# Side-chain swaps in a nanobody against a Deinococcus DUF3293 protein

The target was a DUF3293 domain-containing protein from Deinococcus. The site consisted mostly of loops, with some helical surface and a little strand.

Target sequence: MTRRGPGPGPAPHRDPRHGDPLHGDPLRHAFLTTRYGTAAEPAWLSGRPGPGPGWAAGRWGIVTAWNPAGQQADSSSNAARQAELERRLRSLGRPFFPGHNGEGEWQEPTFIVRGLGPAELAGLGGDFGQAAVLHGSGTRAALLWLDGSQVTGAERRWLVSEPPQPA

Starting nanobody (VHH): EVQLVESGGGLVQTGDSLRLSCAASGSTFSFYLMAWFRQAPGKQRELVARVNLFGSTLYADFAKVRFTISRDTAKQTVYLQMSSLRPEDTAVYYCAVYDGGETYWGQGTQVTVSS

Predicted structure:
Amino acid sequence: MTRRGPGPGPAPHRDPRHGDPLHGDPLRHAFLTTRYGTAAEPAWLSGRPGPGPGWAAGRWGIVTAWNPAGQQADSSSNAARQAELERRLRSLGRPFFPGHNGEGEWQEPTFIVRGLGPAELAGLGGDFGQAAVLHGSGTRAALLWLDGSQVTGAERRWLVSEPPQPA
Amino acid sequence: EVQLVESGGGLVQTGDSLRLSCAASGSTFSFYLMAWFRQAPGKQRELVARVNLFGSTLYADFAKVRFTISRDTAKQTVYLQMSSLRPEDTAVYYCAVYDGGETYWGQGTQVTVSS
Repeated sequence: MTRRGPGPGPAPHRDPRHGDPLHGDPLRHAFLTTRYGTAAEPAWLSGRPGPGPGWAAGRWGIVTAWNPAGQQADSSSNAARQAELERRLRSLGRPFFPGHNGEGEWQEPTFIVRGLGPAELAGLGGDFGQAAVLHGSGTRAALLWLDGSQVTGAERRWLVSEPPQPA
Repeated sequence: EVQLVESGGGLVQTGDSLRLSCAASGSTFSFYLMAWFRQAPGKQRELVARVNLFGSTLYADFAKVRFTISRDTAKQTVYLQMSSLRPEDTAVYYCAVYDGGETYWGQGTQVTVSS
């Protein structure tokens, strides 16, 4: 179980980063339902275990610089941030490759990184303004919610190669 | 049930402007992404622009200069401001929303740009 970082804040409350208080939490819903991975090896979060994608061996993380939380961004600034994230990943010397969250015209580019621990991944996501990052070991995944580089919450799921059934 | 209602289409002249609106209802969530697509006669439907919860946008190349997408998250409404319209912009324009797992489509609104 991923723990919160140093100095946990007050009890969670509704704030704009987590969506409209009257209509639920659309960002959480999006992160929990989207397709992760690559076109060749897609994956989803599930409450039940199942076969996972081949890229999800050992420790892995999914991170992006696209669409920082709480900030308006156009496509050119998203591309520049994604290029900077790629440079950071190259300097780490760990294997990584491009992926996407979502499908079709809804896709947002990501990087899938091997060999990072959850604190390292959270730091990286926070440097690029991300509201959350996805960390895992094999098919066991944790959606790590961020405030800056600090993990403020975690939701554990299984990473599986088959879309989960609708509720 | 999610329902999308587009408005603002019509017949205009080359060089005119139009503003399309699309209101979404029937969801317990605000949508992560809202978008406009278009489909001209005999062509495939194509993305025009999309905007996320925080106002971050992505435009098709043909739209980058002349079109502006925006949203009002409190009203669950997305807009497309179209300027300097050309006959090749003639199409049915569709509102779409995406919650992270599913896509919902509007019925479409016709935009016709005459020479």

Numbering runs sequentially along each chain, without an antibody scheme. Every structure and outcome here was computed, and none was checked by experiment. Each mutant was built from, and compared with, the best design so far.

## CDR1 and the base of CDR3

The S30D/L33Y mutant was predicted to bind better. Binder L33 had rested against target W106. Tyrosine kept that contact and added hydrogen bonds to target N67 and E108, which leucine cannot make. D30 only grazed target R14 and P26, and the binder shifted. The tyrosine looked the likelier contributor, but the swaps came together, and both were kept.

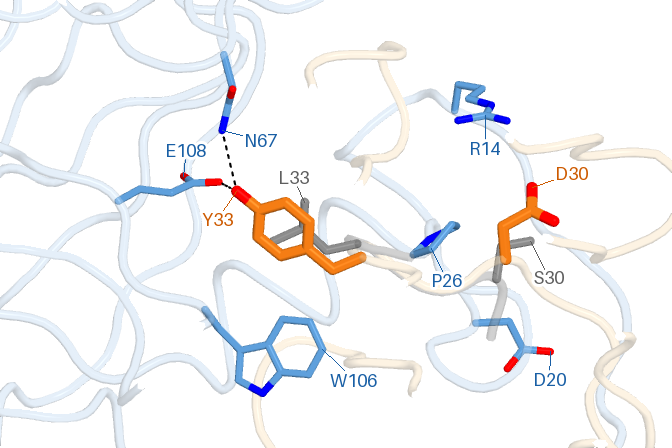
S30D/L33Y near target P26, N67, W106 and E108, with old side chains gray, new ones orange and target residues blue. Throughout, dashed lines are the polar contacts of just the one model drawn; a bond that most other predictions lack is treated as absent in the text.

With T28S, the binder's modelled hold got tighter. Neither residue touched the target steadily in this background, so local contacts didn't explain it. The effect may have been indirect, since the pose moved and the backbone of binder G55 gained a hydrogen bond to target Q72. S28 was kept.

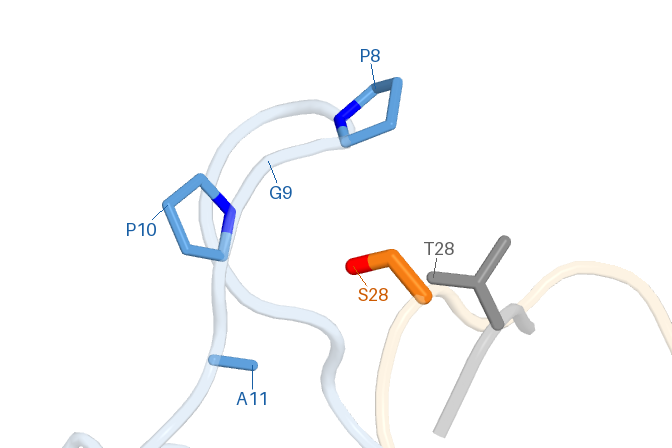
T28S with target P8, G9, P10 and A11.

The predicted effect of D30G/Y98R was much stronger binding. Binder R98 lay against target W106 as tyrosine had, and its positive charge added a salt bridge to target E103. G30 largely let go of target P26. As the binder resettled, its F54 and S56 gained contacts along target G70, Q71 and A73, while its Y32 and G55 lost hydrogen bonds. Both swaps went forward, sharing the credit.

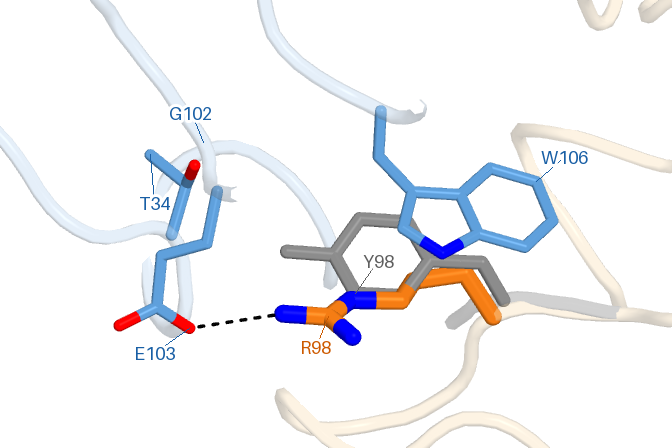
Y98R with target T34, E103 and W106.

## CDR2 and the neighboring loops

Computed affinity after G55S/T57W turned out lower. Both new residues leaned on target Q72, and W57 also reached target D74 while retaining the backbone hydrogen bond to target A73. The added contacts offered no explanation for the decline, and the pair was dropped.

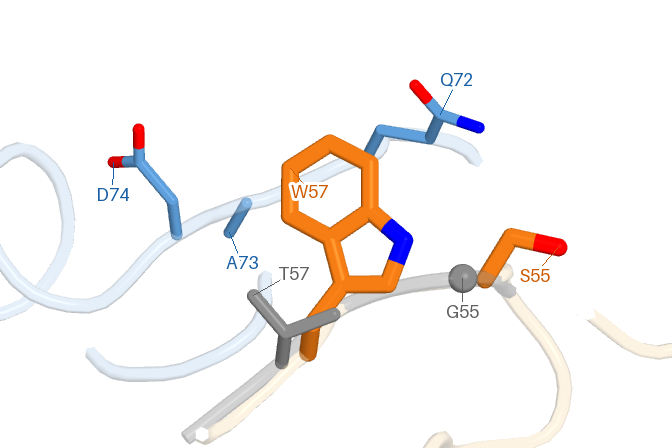
G55S/T57W with target Q72, A73 and D74.

The L58I/R98Y mutant was expected to be less able to bind. Binder I58 still touched target W66 and added target S75. Y98 stayed on target W106 but gave up the salt bridge to target E103. That loss plausibly outweighed new hydrogen bonds elsewhere, though this pair alone couldn't show it. Neither swap stayed.

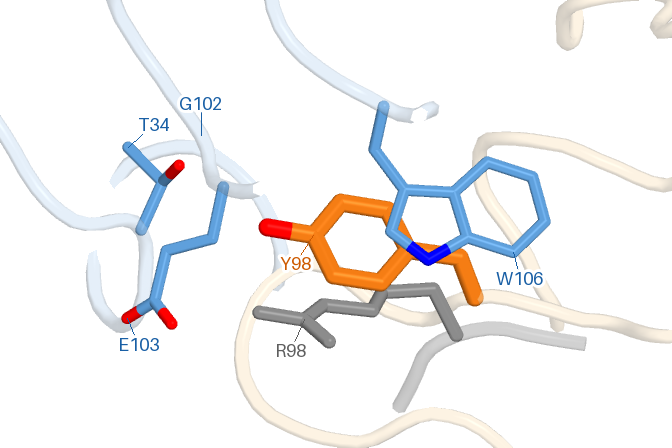
R98Y with target T34, E103 and W106.

G30E made the predicted hold far looser. The glutamate pressed against target P26, which glycine had only brushed, and the binder moved. Binder Y33 lost its hydrogen bond to target N67, and CDR2 lost contacts with target G70 and Q71. A long, charged side chain probably fitted poorly beside the nonpolar proline, or the loop needed glycine's flexibility. G30 remained.

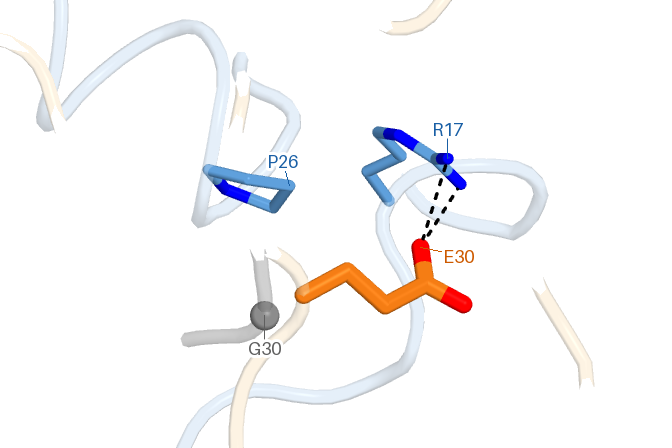
G30E with target R17 and P26, the old binder overlaid on the new pose.

The modelled effect of T57P was weaker binding. Binder T57 had made a backbone hydrogen bond with target A73. Proline, which lacks an amide hydrogen and restricts the backbone, made only glancing contacts, and the bond from binder Y33 to target N67 went too. Those losses probably explained the result, and threonine stayed.

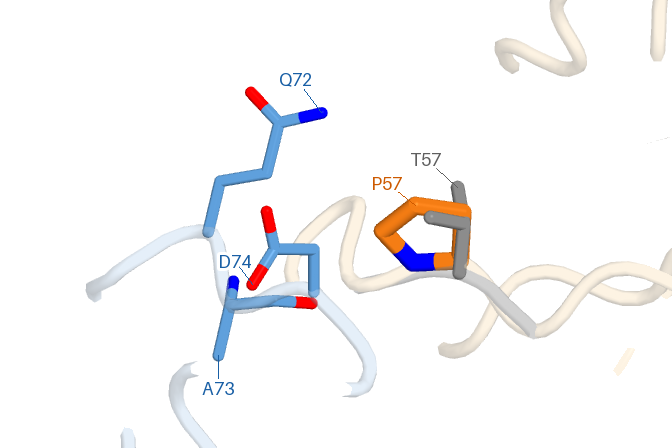
T57P with target Q72, A73 and D74.

Predicted affinity following Y32I/F54V came out much lower. Both binder rings had covered target L27, and neither smaller replacement reached it. I32 kept target A30, while V54 lost target A69 and scarcely met G70. The pose shifted, costing binder Y33 and S56 a hydrogen bond each. Lost hydrophobic packing was a reasonable explanation, and both swaps were discarded.

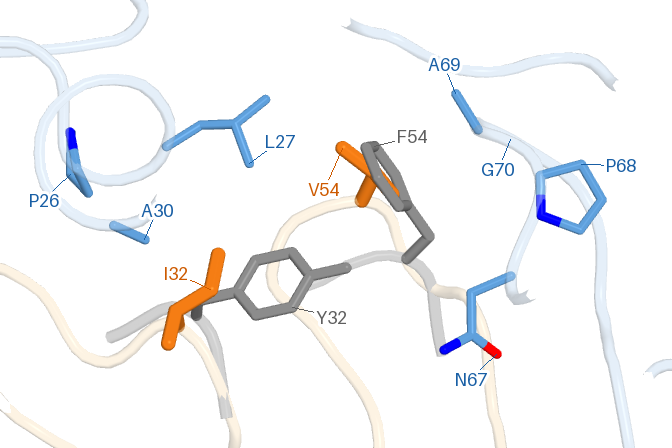
Y32I/F54V with target L27, A30, A69 and G70.

The Y32V/S56E mutant was predicted to be far less able to bind. No reliable pose emerged, so its contacts were unknown. Binder Y32 had covered target L27 and A30, and binder S56 had hydrogen-bonded to the target backbone at Q71 and A73. Valine may have been too short, or glutamate too bulky and unable to donate hydrogen bonds. Neither was kept.

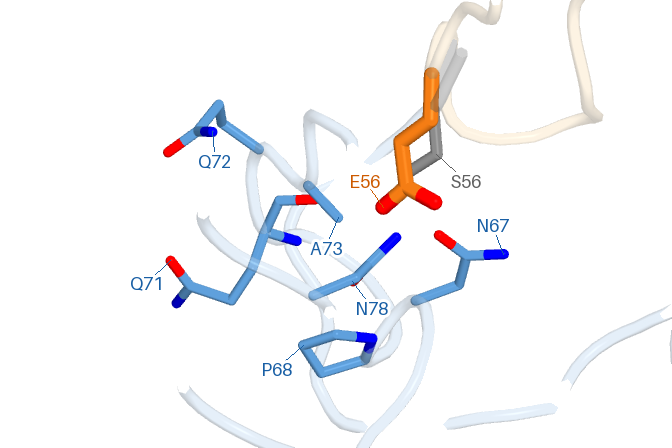
S56E with target N67, Q71, Q72 and A73.

## Around target H29 and E103

With D99E, the computed hold was neither appreciably tighter nor looser. Both acidic side chains hydrogen-bonded to target H29, and the longer glutamate also lay against it. Either carboxylate apparently served, and the binder kept D99.

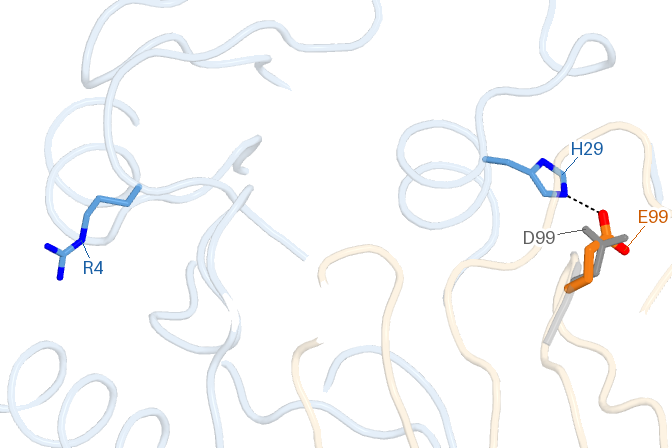
D99E with target R4 and H29.

The expected effect of F29H was about the same binding strength. The binder's new histidine sat against the target's own H29, as phenylalanine had, suggesting that either flat ring would do. F29 stayed.

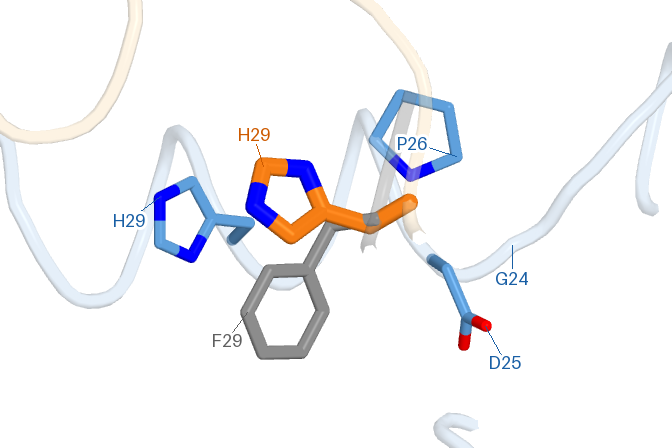
Binder F29H with target G24, D25, P26 and H29.

Modelled affinity after R98Y alone turned out lower. Tyrosine kept the contact with target W106 and hydrogen-bonded to target T34, but the salt bridge to target E103 disappeared. Binder Y32 gained a hydrogen bond while binder D99 lost one. This single swap isolated arginine's advantage, most likely its charge pairing, and R98 was retained.

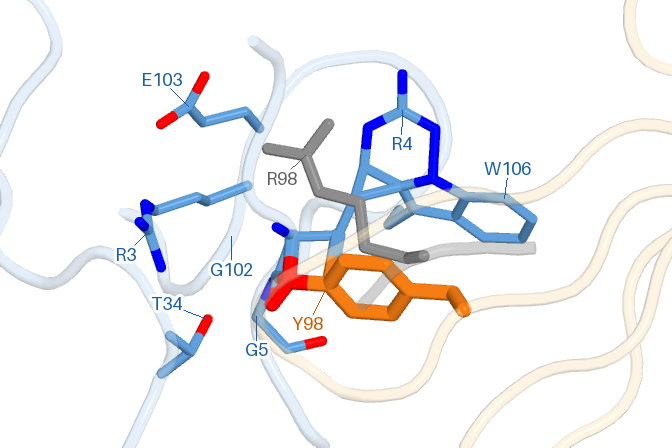
R98Y with target R4, T34, E103 and W106.

## Across the CDR face

The Y32L/Y33T mutant was predicted to bind far less well, and it couldn't be placed on the target with confidence. Binder Y32 had covered target L27 and A30, while binder Y33 had linked target N67, W106 and E108. Threonine has a hydroxyl too, but probably lacked the reach. The blame couldn't be divided, and both tyrosines stayed.

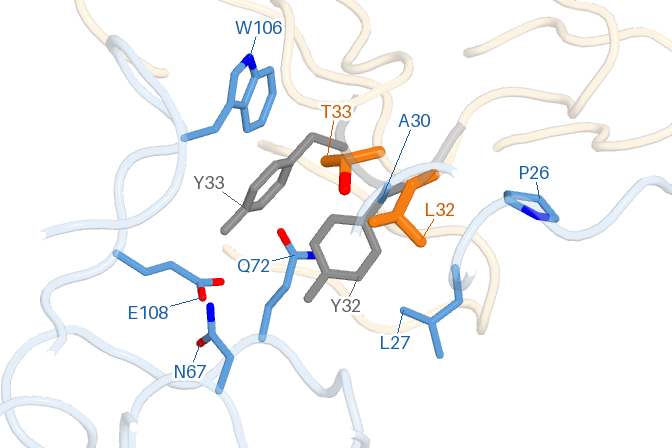
Y32L/Y33T with target L27, A30, N67, W106 and E108.

G30E/T57P left the modelled hold much looser. Binder E30 again met target P26, and P57 had no lasting contact in place of the backbone bond to target A73. In the shifted pose, binder S56 lost both its hydrogen bonds, and binder Y33 lost its bond to target N67. Each swap had been unfavorable alone, and the combination was dropped too.

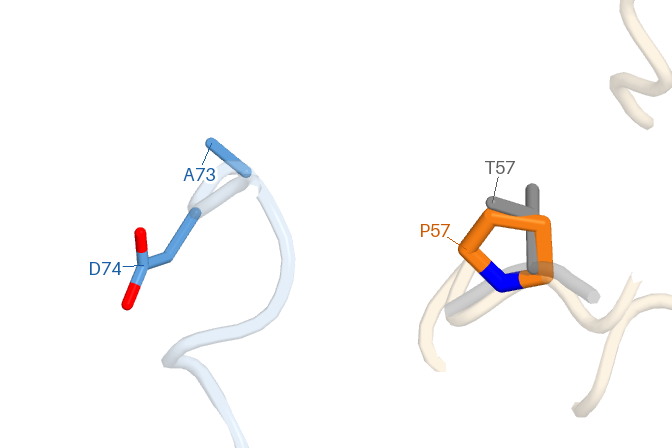
T57P with target A73 and D74.

The computed effect of Y32L/L58E was much weaker binding. Binder L32 kept target A30 but lost L27. E58 added hydrogen bonds to target W66 and N67, yet binder S56 came off target A73 and binder R50 stopped packing against target W106. The missing ring, the cost of partly burying a charge, or both could have been responsible. Neither swap was kept.

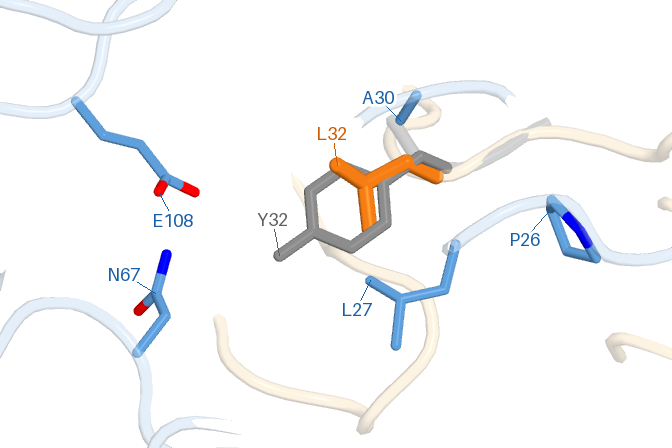
Y32L with target P26, L27, A30 and E108.

Predicted affinity following A35S/R50K was far lower. Binder S35 touched target W106 as alanine had. Binder R50 had lain against that tryptophan and hydrogen-bonded to the target backbone at E105, W106 and Q107, whereas lysine kept only the E105 bond. Arginine's flat, branched head probably mattered beyond its charge, though the polar serine may also have hurt. Both were rejected.

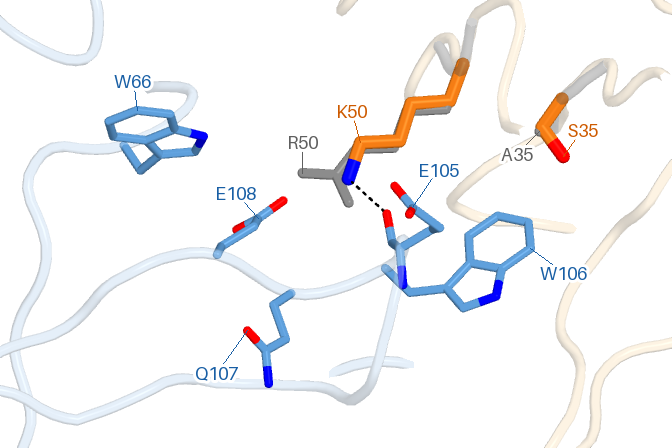
A35S/R50K with target E105, W106 and Q107.

The G30D/G100F mutant was expected to be much less able to bind, and it gave no trustworthy pose. Binder G30 had skimmed target P26, and binder G100 had skimmed target H29 and T33. Added bulk or lost flexibility could have disturbed either loop. D30 had been compatible with earlier poses, so it couldn't simply be assumed to be the culprit. Both glycines stayed.

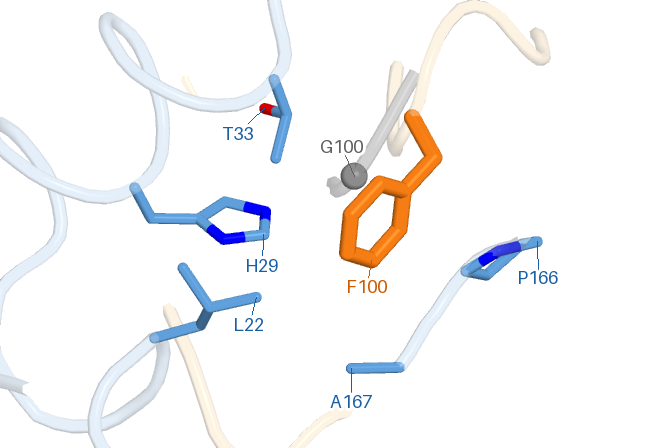
G100F with target L22, H29 and T33.

## The whole interface

The best design overall carried T28S/S30G/L33Y/Y98R. It had a confidently modelled interface and was predicted to bind far better than the starting nanobody.

Final sequence: EVQLVESGGGLVQTGDSLRLSCAASGSSFGFYYMAWFRQAPGKQRELVARVNLFGSTLYADFAKVRFTISRDTAKQTVYLQMSSLRPEDTAVYYCAVRDGGETYWGQGTQVTVSS

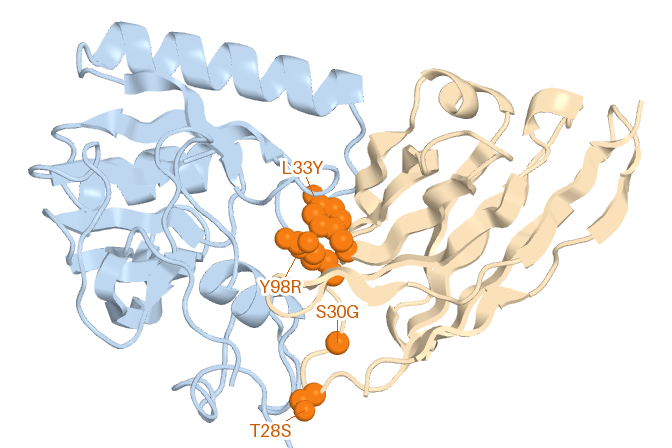
The final complex, with the target pale blue, the binder pale orange and side chains that differ from the start as orange spheres.

The predictions favored a binder that surrounded target W106 and paired with the polar groups nearby. That meant tyrosine at binder position 33 for target N67 and E108, arginine at 50 for the target backbone, and arginine at 98 for target E103. Binder A35, F37, A96 and T103 completed the enclosure.

They also favored aromatic rings at binder positions 32 and 54 over target L27, a small hydrogen-bond donor at 56, and leucine at 58 against target W66. Binder position 57 did best with a backbone free to bond to target A73, position 30 with glycine, and position 28 with serine. The preferences at 32, 33, 50, 54, 56 and 58 rested on paired swaps and were less certain. Binder positions 29 and 99 tolerated similar side chains.

The clearest things to avoid in the binder were glutamate at 30, proline at 57 and giving up arginine at 98. Every mutant that replaced binder Y32 with an aliphatic residue also fared much worse, and extra contacts alone were no guarantee of better predicted binding.